# Tuning a nanobody against the UPF0235 protein VDG1235_2232

The surface covered by this nanobody ran across several strands of VDG1235_2232, a UPF0235 protein from Verrucomicrobiota, and onto neighbouring loops and a helix. It offered isoleucine, leucine and tryptophan side chains for packing, with serines and exposed backbone for hydrogen bonding.

Target sequence: MPSSPTSQHILSVKVLPNASRSEIAGWLEDGSLKIRIQSPPQDGKANKALIAFLAKETGVSKNQISIARGETSRQKLIAFERLSSSQWQRLPRP

Starting nanobody: EVQLVESGGGTVQPGGSLRLSCEVSGTPVRIIRIGWDRQAPGKQRELVATIFLNGFIFYADSVKGRFAISRDKDKNTVYLEMNNLKPEDTAVYYCDVEYVNPGGPVLMISWGQGTQVTVSS

In silico complex, binder last:
Amino acid sequence: MPSSPTSQHILSVKVLPNASRSEIAGWLEDGSLKIRIQSPPQDGKANKALIAFLAKETGVSKNQISIARGETSRQKLIAFERLSSSQWQRLPRP
Amino acid sequence: EVQLVESGGGTVQPGGSLRLSCEVSGTPVRIIRIGWDRQAPGKQRELVATIFLNGFIFYADSVKGRFAISRDKDKNTVYLEMNNLKPEDTAVYYCDVEYVNPGGPVLMISWGQGTQVTVSS
Repeated sequence: MPSSPTSQHILSVKVLPNASRSEIAGWLEDGSLKIRIQSPPQDGKANKALIAFLAKETGVSKNQISIARGETSRQKLIAFERLSSSQWQRLPRP
Repeated sequence: EVQLVESGGGTVQPGGSLRLSCEVSGTPVRIIRIGWDRQAPGKQRELVATIFLNGFIFYADSVKGRFAISRDKDKNTVYLEMNNLKPEDTAVYYCDVEYVNPGGPVLMISWGQGTQVTVSS
């Protein structure tokens, strides 16, 4: 199987703030990944915590992650830059 | 297993338009997104546009306002309308699909063979 070099991956997420701990809660039927975030619901704080959490889960640095859409919405598109296939596959699956 | 067949590539002059089609067969259990990548000579493959099942659409900055992705809900077909084409858009365009394998929680990516788009005078 040829490897899959990619410069960018896009993840659709649904963020649930005010959680007791940050965790991936599963895949929704619409293709979004449900993520609980241990942070207040203010967009700036929850967004920073989300990026930090995803960086830890995938093993990339925070500067490789950005919010491409939905910065003030619980439903977001997250862009990952320069992600290997193995790093992408570190995300839990349903 | 999932199979993808691209069509619609060709040669056009700058400012021209093309419509790419991708037919997806062998339906996976759970599709995450369907989209288009491209690879120009000497460059890394880059994501061009993708559409998620919830209808969210992502475009690379280089194509925003010029390209439009859509999905035919009655067919497993995804389209990329490319307008105001520039020489920088010259590349092999690949349809891709990201899905969950029915036998386990593994994300899979499949690509088609690619279709050439050439923008030159």

Numbering is sequential along each chain and follows no antibody scheme. All structures and binding outcomes were predicted by computation, not measured.

The starting binder used all three of its variable loops. CDR2 laid three phenylalanines over the target's strands around I10 and L77, CDR1 met target W27, and CDR3 reached target W88 and the tail beyond it.

## Design 1: N54R+F58L

The computed verdict on N54R+F58L was detrimental. In CDR2, N54 had hydrogen-bonded to target S32 and the D30 backbone, while F58 lay against target Q8, I10 and A68. The variant could not be placed reliably, leaving its contacts unknown.

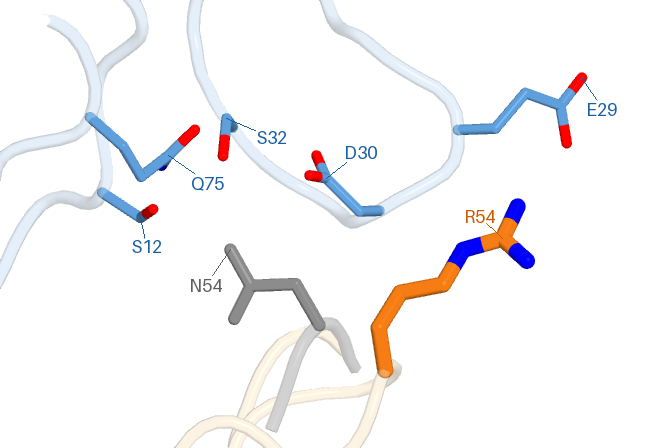
N54R near target S12, D30 and S32, with the old side chain gray, the new one orange and target residues blue. Dashes in these pictures mark polar contacts in a single prediction; the discussion ignores those that don't recur across predictions.

## Design 2: F58N+V100I

The predicted interface of F58N+V100I was worse than the starting one. A small amide replaced the ring over target I10, and CDR3 changed where V100 had touched target P94. No dependable binding geometry emerged, and either replacement could have been responsible.

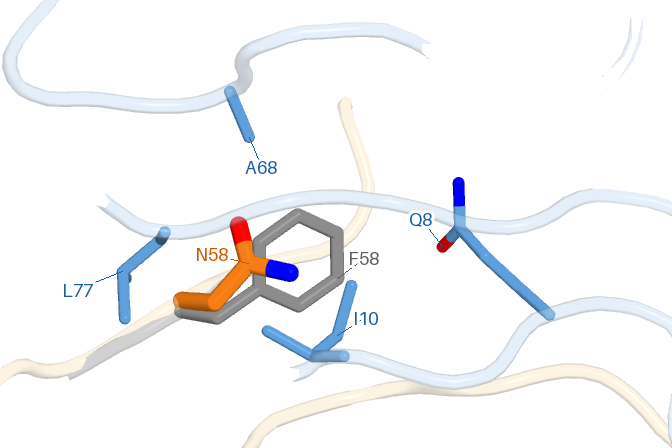
F58N, overlaid on the earlier pose, beside target Q8, I10 and A68.

## Design 3: R33F+I57T+F58E

With R33F+I57T+F58E, modelled binding deteriorated. Binder R33 had only grazed target I10, as I57 had target R69 and L77. Putting a charge on the nonpolar patch under F58 was plausibly costly, though the three replacements were not separated and the complex was uncertain.

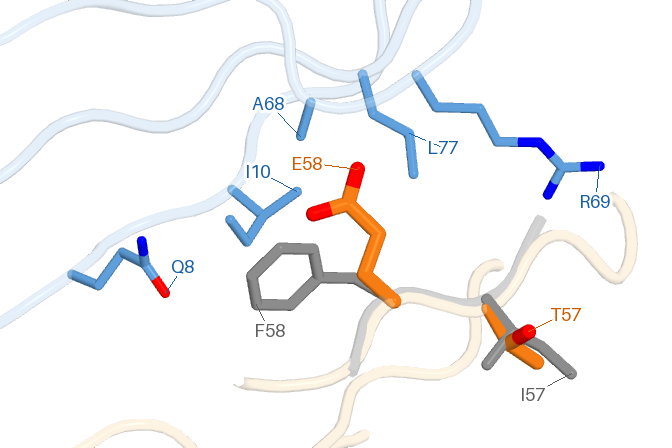
F58E and I57T, overlaid on the earlier pose, near target I10, A68 and R69.

## Design 4: N54S+I57P+I109V

Making N54S+I57P+I109V was expected to weaken recognition. Binder I109 had merely brushed target H9 and W88. Serine might not reach target S32 as N54 had, and proline might distort CDR2, but there was no trustworthy pose to check either idea.

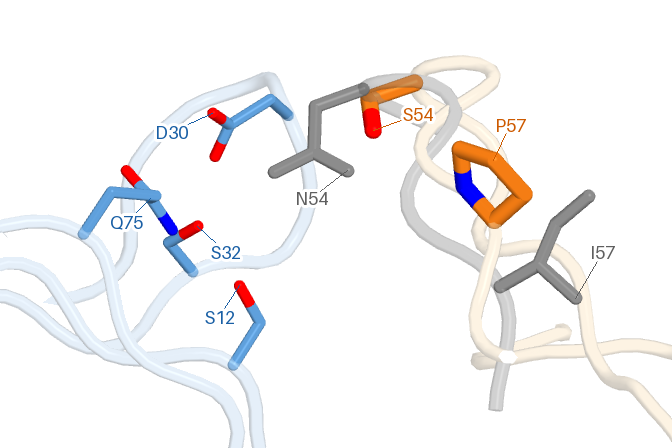
N54S and I57P with target S12, D30, S32 and Q75.

## Design 5: F52Y

The prediction judged F52Y detrimental. This CDR2 ring had nestled among target I10, L11, S12 and L77. Adding one hydroxyl left the binder without a convincing placement, suggesting that the site lacked room or a partner for a polar group.

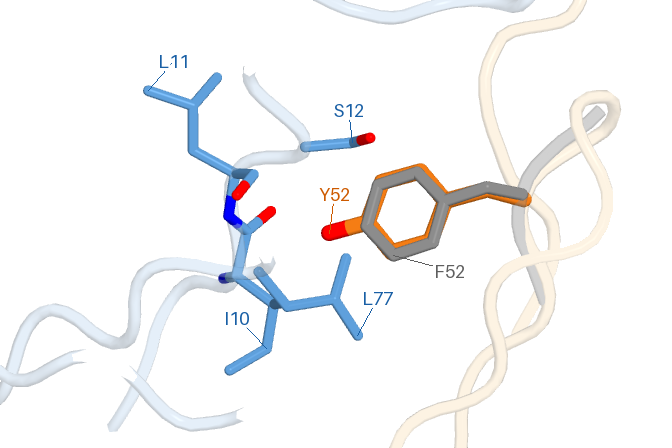
F52Y, overlaid on the earlier pose, among target I10, L11, S12 and L77.

## Design 6: F58L

F58L alone gave a poorer predicted interface than the start, with no reliable pose. Leucine is still hydrophobic, so covering target Q8, I10 and A68 probably also required the breadth of an aromatic ring.

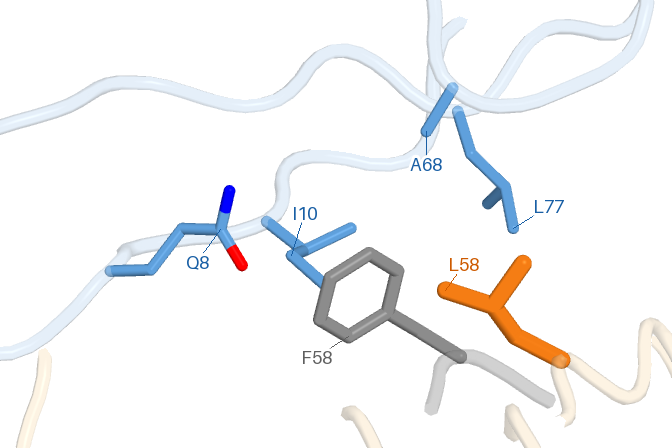
F58L beside target Q8, I10 and A68.

## Design 7: L107F

With L107F, predicted binding stayed about the same. In CDR3, leucine had touched target W27, W88 and R93, whereas phenylalanine kept only the last two. The extra bulk brought no evident benefit and was not carried forward.

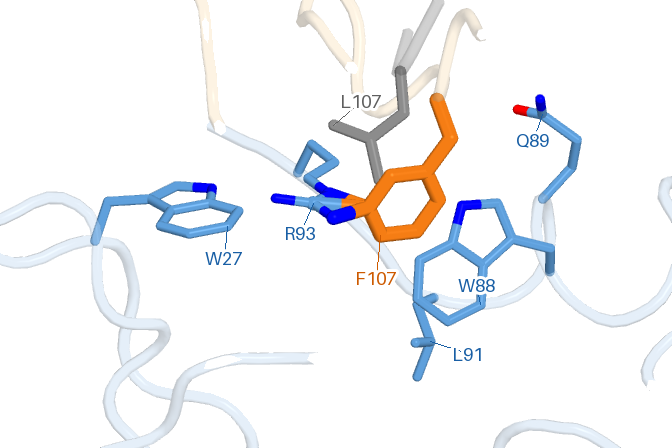
L107F near target W27, W88 and R93.

## Design 8: R30F+E98F

Recognition was expected to deteriorate with R30F+E98F. In CDR1, R30 had hydrogen-bonded to the target backbone at W27 and L28, while E98 in CDR3 bonded to target W88. Phenylalanine side chains cannot make those bonds, which may explain why the complex became uncertain.

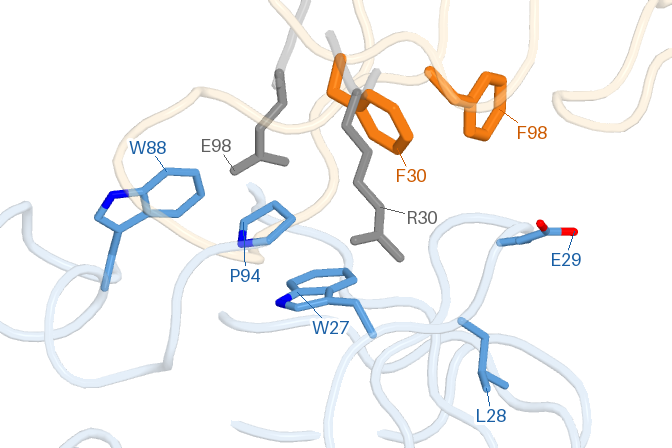
R30F and E98F with target W27, L28 and W88.

## Design 9: F56E

The computed verdict on F56E was unfavorable. The CDR2 ring had rested on target R69, Q75 and L77. Although glutamate could in principle pair with that arginine, no credible pose formed, suggesting that nonpolar packing mattered more here.

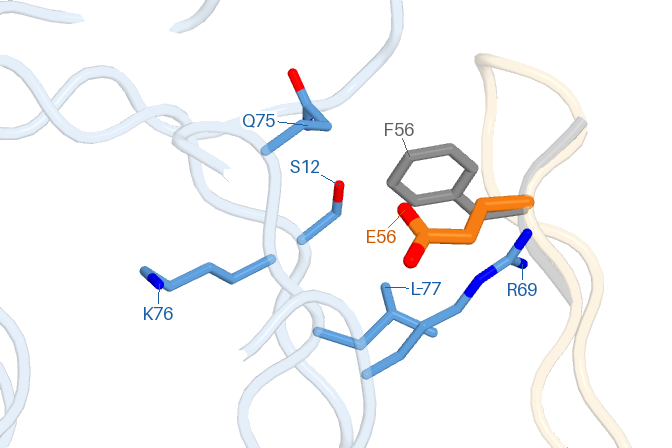
F56E, overlaid on the earlier pose, beside target R69, Q75 and L77.

## Design 10: I32L+R33V+P105A

The modelled interface of I32L+R33V+P105A was worse, so the start remained the best design so far. Binder I32 had packed against target W27 and G31, and P105 against target R93, while R33 made little contact. Without a dependable new structure, the contacts could not explain the loss.

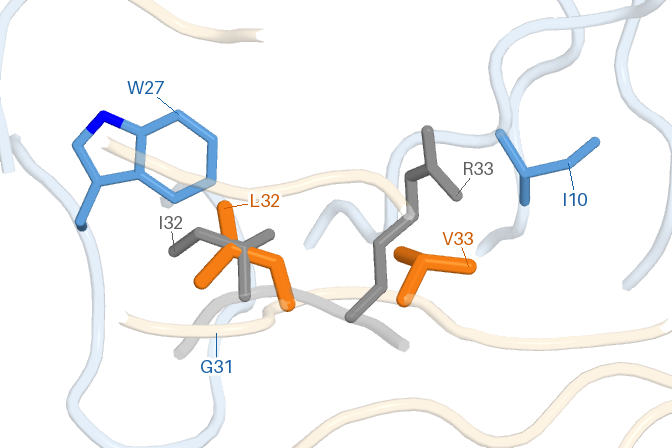
I32L and R33V near target I10, W27 and G31.

## Design 11: F58W

With F58W, predicted binding improved, and the replacement was kept. Tryptophan still lay on target Q8 and I10, though no longer on A68. Its broader face may have covered them better, consistent with the poorer showing of every design carrying a nonaromatic residue here.

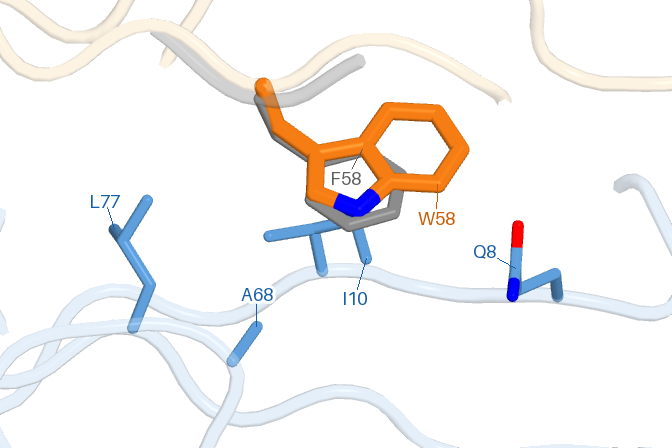
F58W beside target Q8, I10 and A68.

## Design 12: F56L+I109P

Adding F56L+I109P was predicted to improve recognition greatly, and both were carried forward. L56 held target Q75 and L77 but let go of R69. In CDR3, I109 had skimmed target P5, H9 and W88, whereas proline settled against target P2. Leucine may have fitted more easily, or proline may have stiffened the loop, but neither was tested alone.

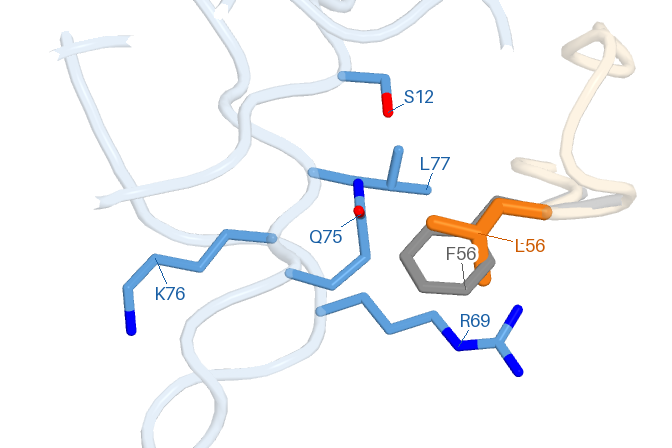
F56L near target R69, Q75 and L77.

## Design 13: I32Y+P105L

I32Y+P105L was computed to be detrimental and was dropped. Y32 retained contact with target W27 and G31. Binder P105, by now, had a backbone hydrogen bond to target W27 and leaned on P94, whereas leucine only grazed target R93. Binder R30 also lost its bond to target W27, and F52 and V100 lost packing on target L11 and W27 respectively, suggesting a wider shift.

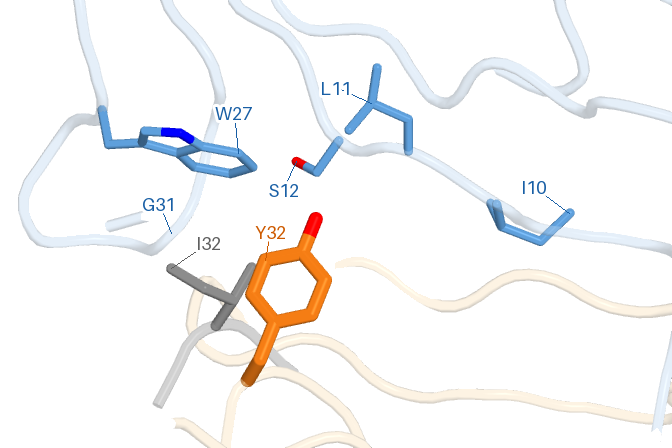
I32Y near target L11, W27 and G31.

## Design 14: E98V

The predicted interface of E98V was far worse than that of the best design so far. Glutamate had lain against target W88, while valine made no lasting contact. The shorter, branched side chain probably could not reach that helix residue, and it offered no hydrogen-bonding group.

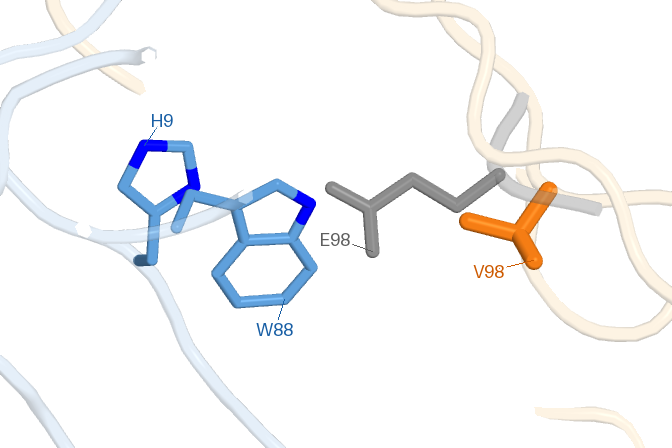
E98V with target H9 and W88.

## Design 15: V100L

With V100L, modelled binding improved, and leucine was retained. Both side chains packed against target W27, but binder R30 regained its hydrogen bond to the target's L28 backbone. The longer side chain may have seated CDR3 and CDR1 better around the tryptophan.

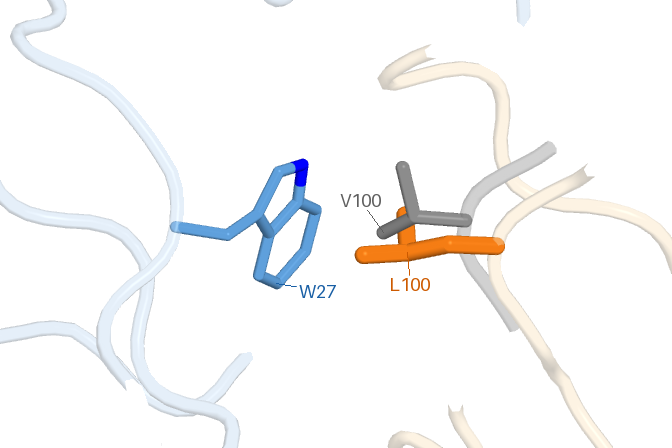
V100L beside target W27.

## Design 16: L107R

Making L107R was expected to weaken recognition sharply, so the best design so far stood. Arginine touched target W27 and W88 just as leucine had, so the contacts did not explain the drop. One possibility was a partly buried charge without hydrogen-bond partners.

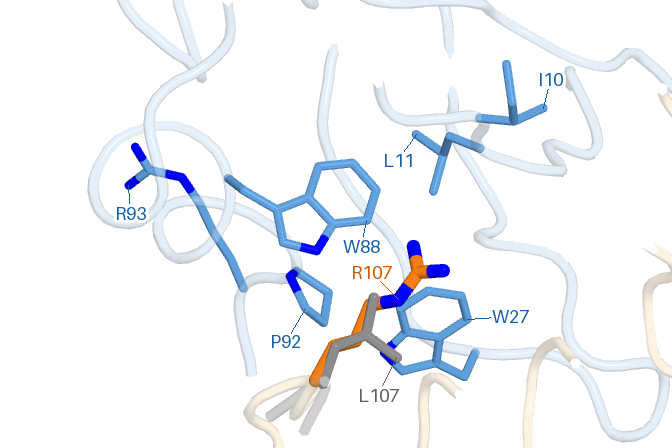
L107R near target W27, W88 and R93.

## Design 17: L53R+G104V+L107R

The computed verdict on L53R+G104V+L107R was beneficial, and all three were kept. In CDR2, R53 preserved leucine's contact with target D30, added G31 and hydrogen-bonded to the E29 backbone. Position 104 made no steady contact before or after, but packing on target P94 passed from binder P105 to V106.

R107 lay against both target tryptophans and now also bonded to the target backbone at W88 and L91. Since L107R alone had fared so poorly, its companions may have repositioned CDR3 to satisfy the charged group, though their separate roles were unknown.

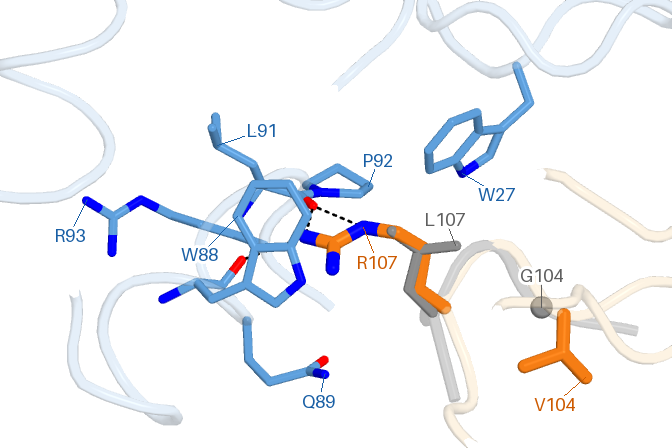
L107R and G104V with target W27, W88 and L91.

## The resulting nanobody

The best design overall was L53R+F56L+W58's replacement F58W+V100L+G104V+L107R+I109P. It had a confidently modelled interface and was predicted to bind far better than the start.

Final sequence: EVQLVESGGGTVQPGGSLRLSCEVSGTPVRIIRIGWDRQAPGKQRELVATIFRNGLIWYADSVKGRFAISRDKDKNTVYLEMNNLKPEDTAVYYCDVEYLNPGVPVRMPSWGQGTQVTVSS

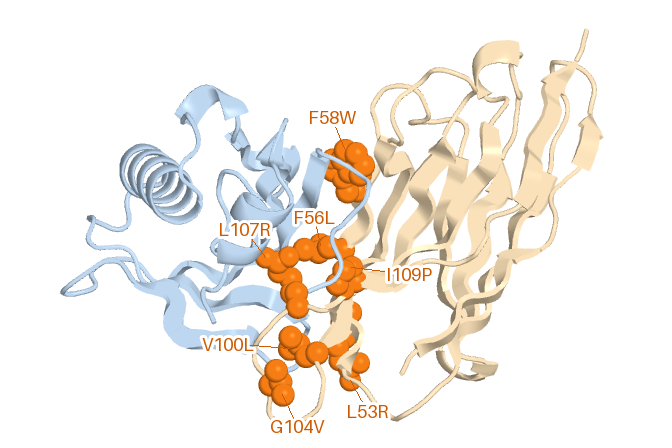
The final complex, with the target pale blue, the binder pale orange and side chains differing from the start as orange spheres.

## What this target wants from a binder

The predictions favored nonpolar CDR2 packing over target I10 and L77: phenylalanine at binder position 52, tryptophan at 58 and a hydrophobic residue at 56, where leucine did well together with proline at 109. Beside that patch, binder R53 and N54 supplied hydrogen bonds to the target stretch from E29 to S32, and binder R30 ended in a salt bridge with target E29.

Around target W27 and W88, the favored binder had isoleucine at 32, leucine at 100, proline at 105 and glutamate at 98. Arginine at 107 was favored only alongside L53R+G104V, where it found backbone partners.

The predictions argued against a hydroxyl on the ring at 52, a negative charge at 56, loss of the ring at 58, valine at 98 and arginine introduced alone at 107.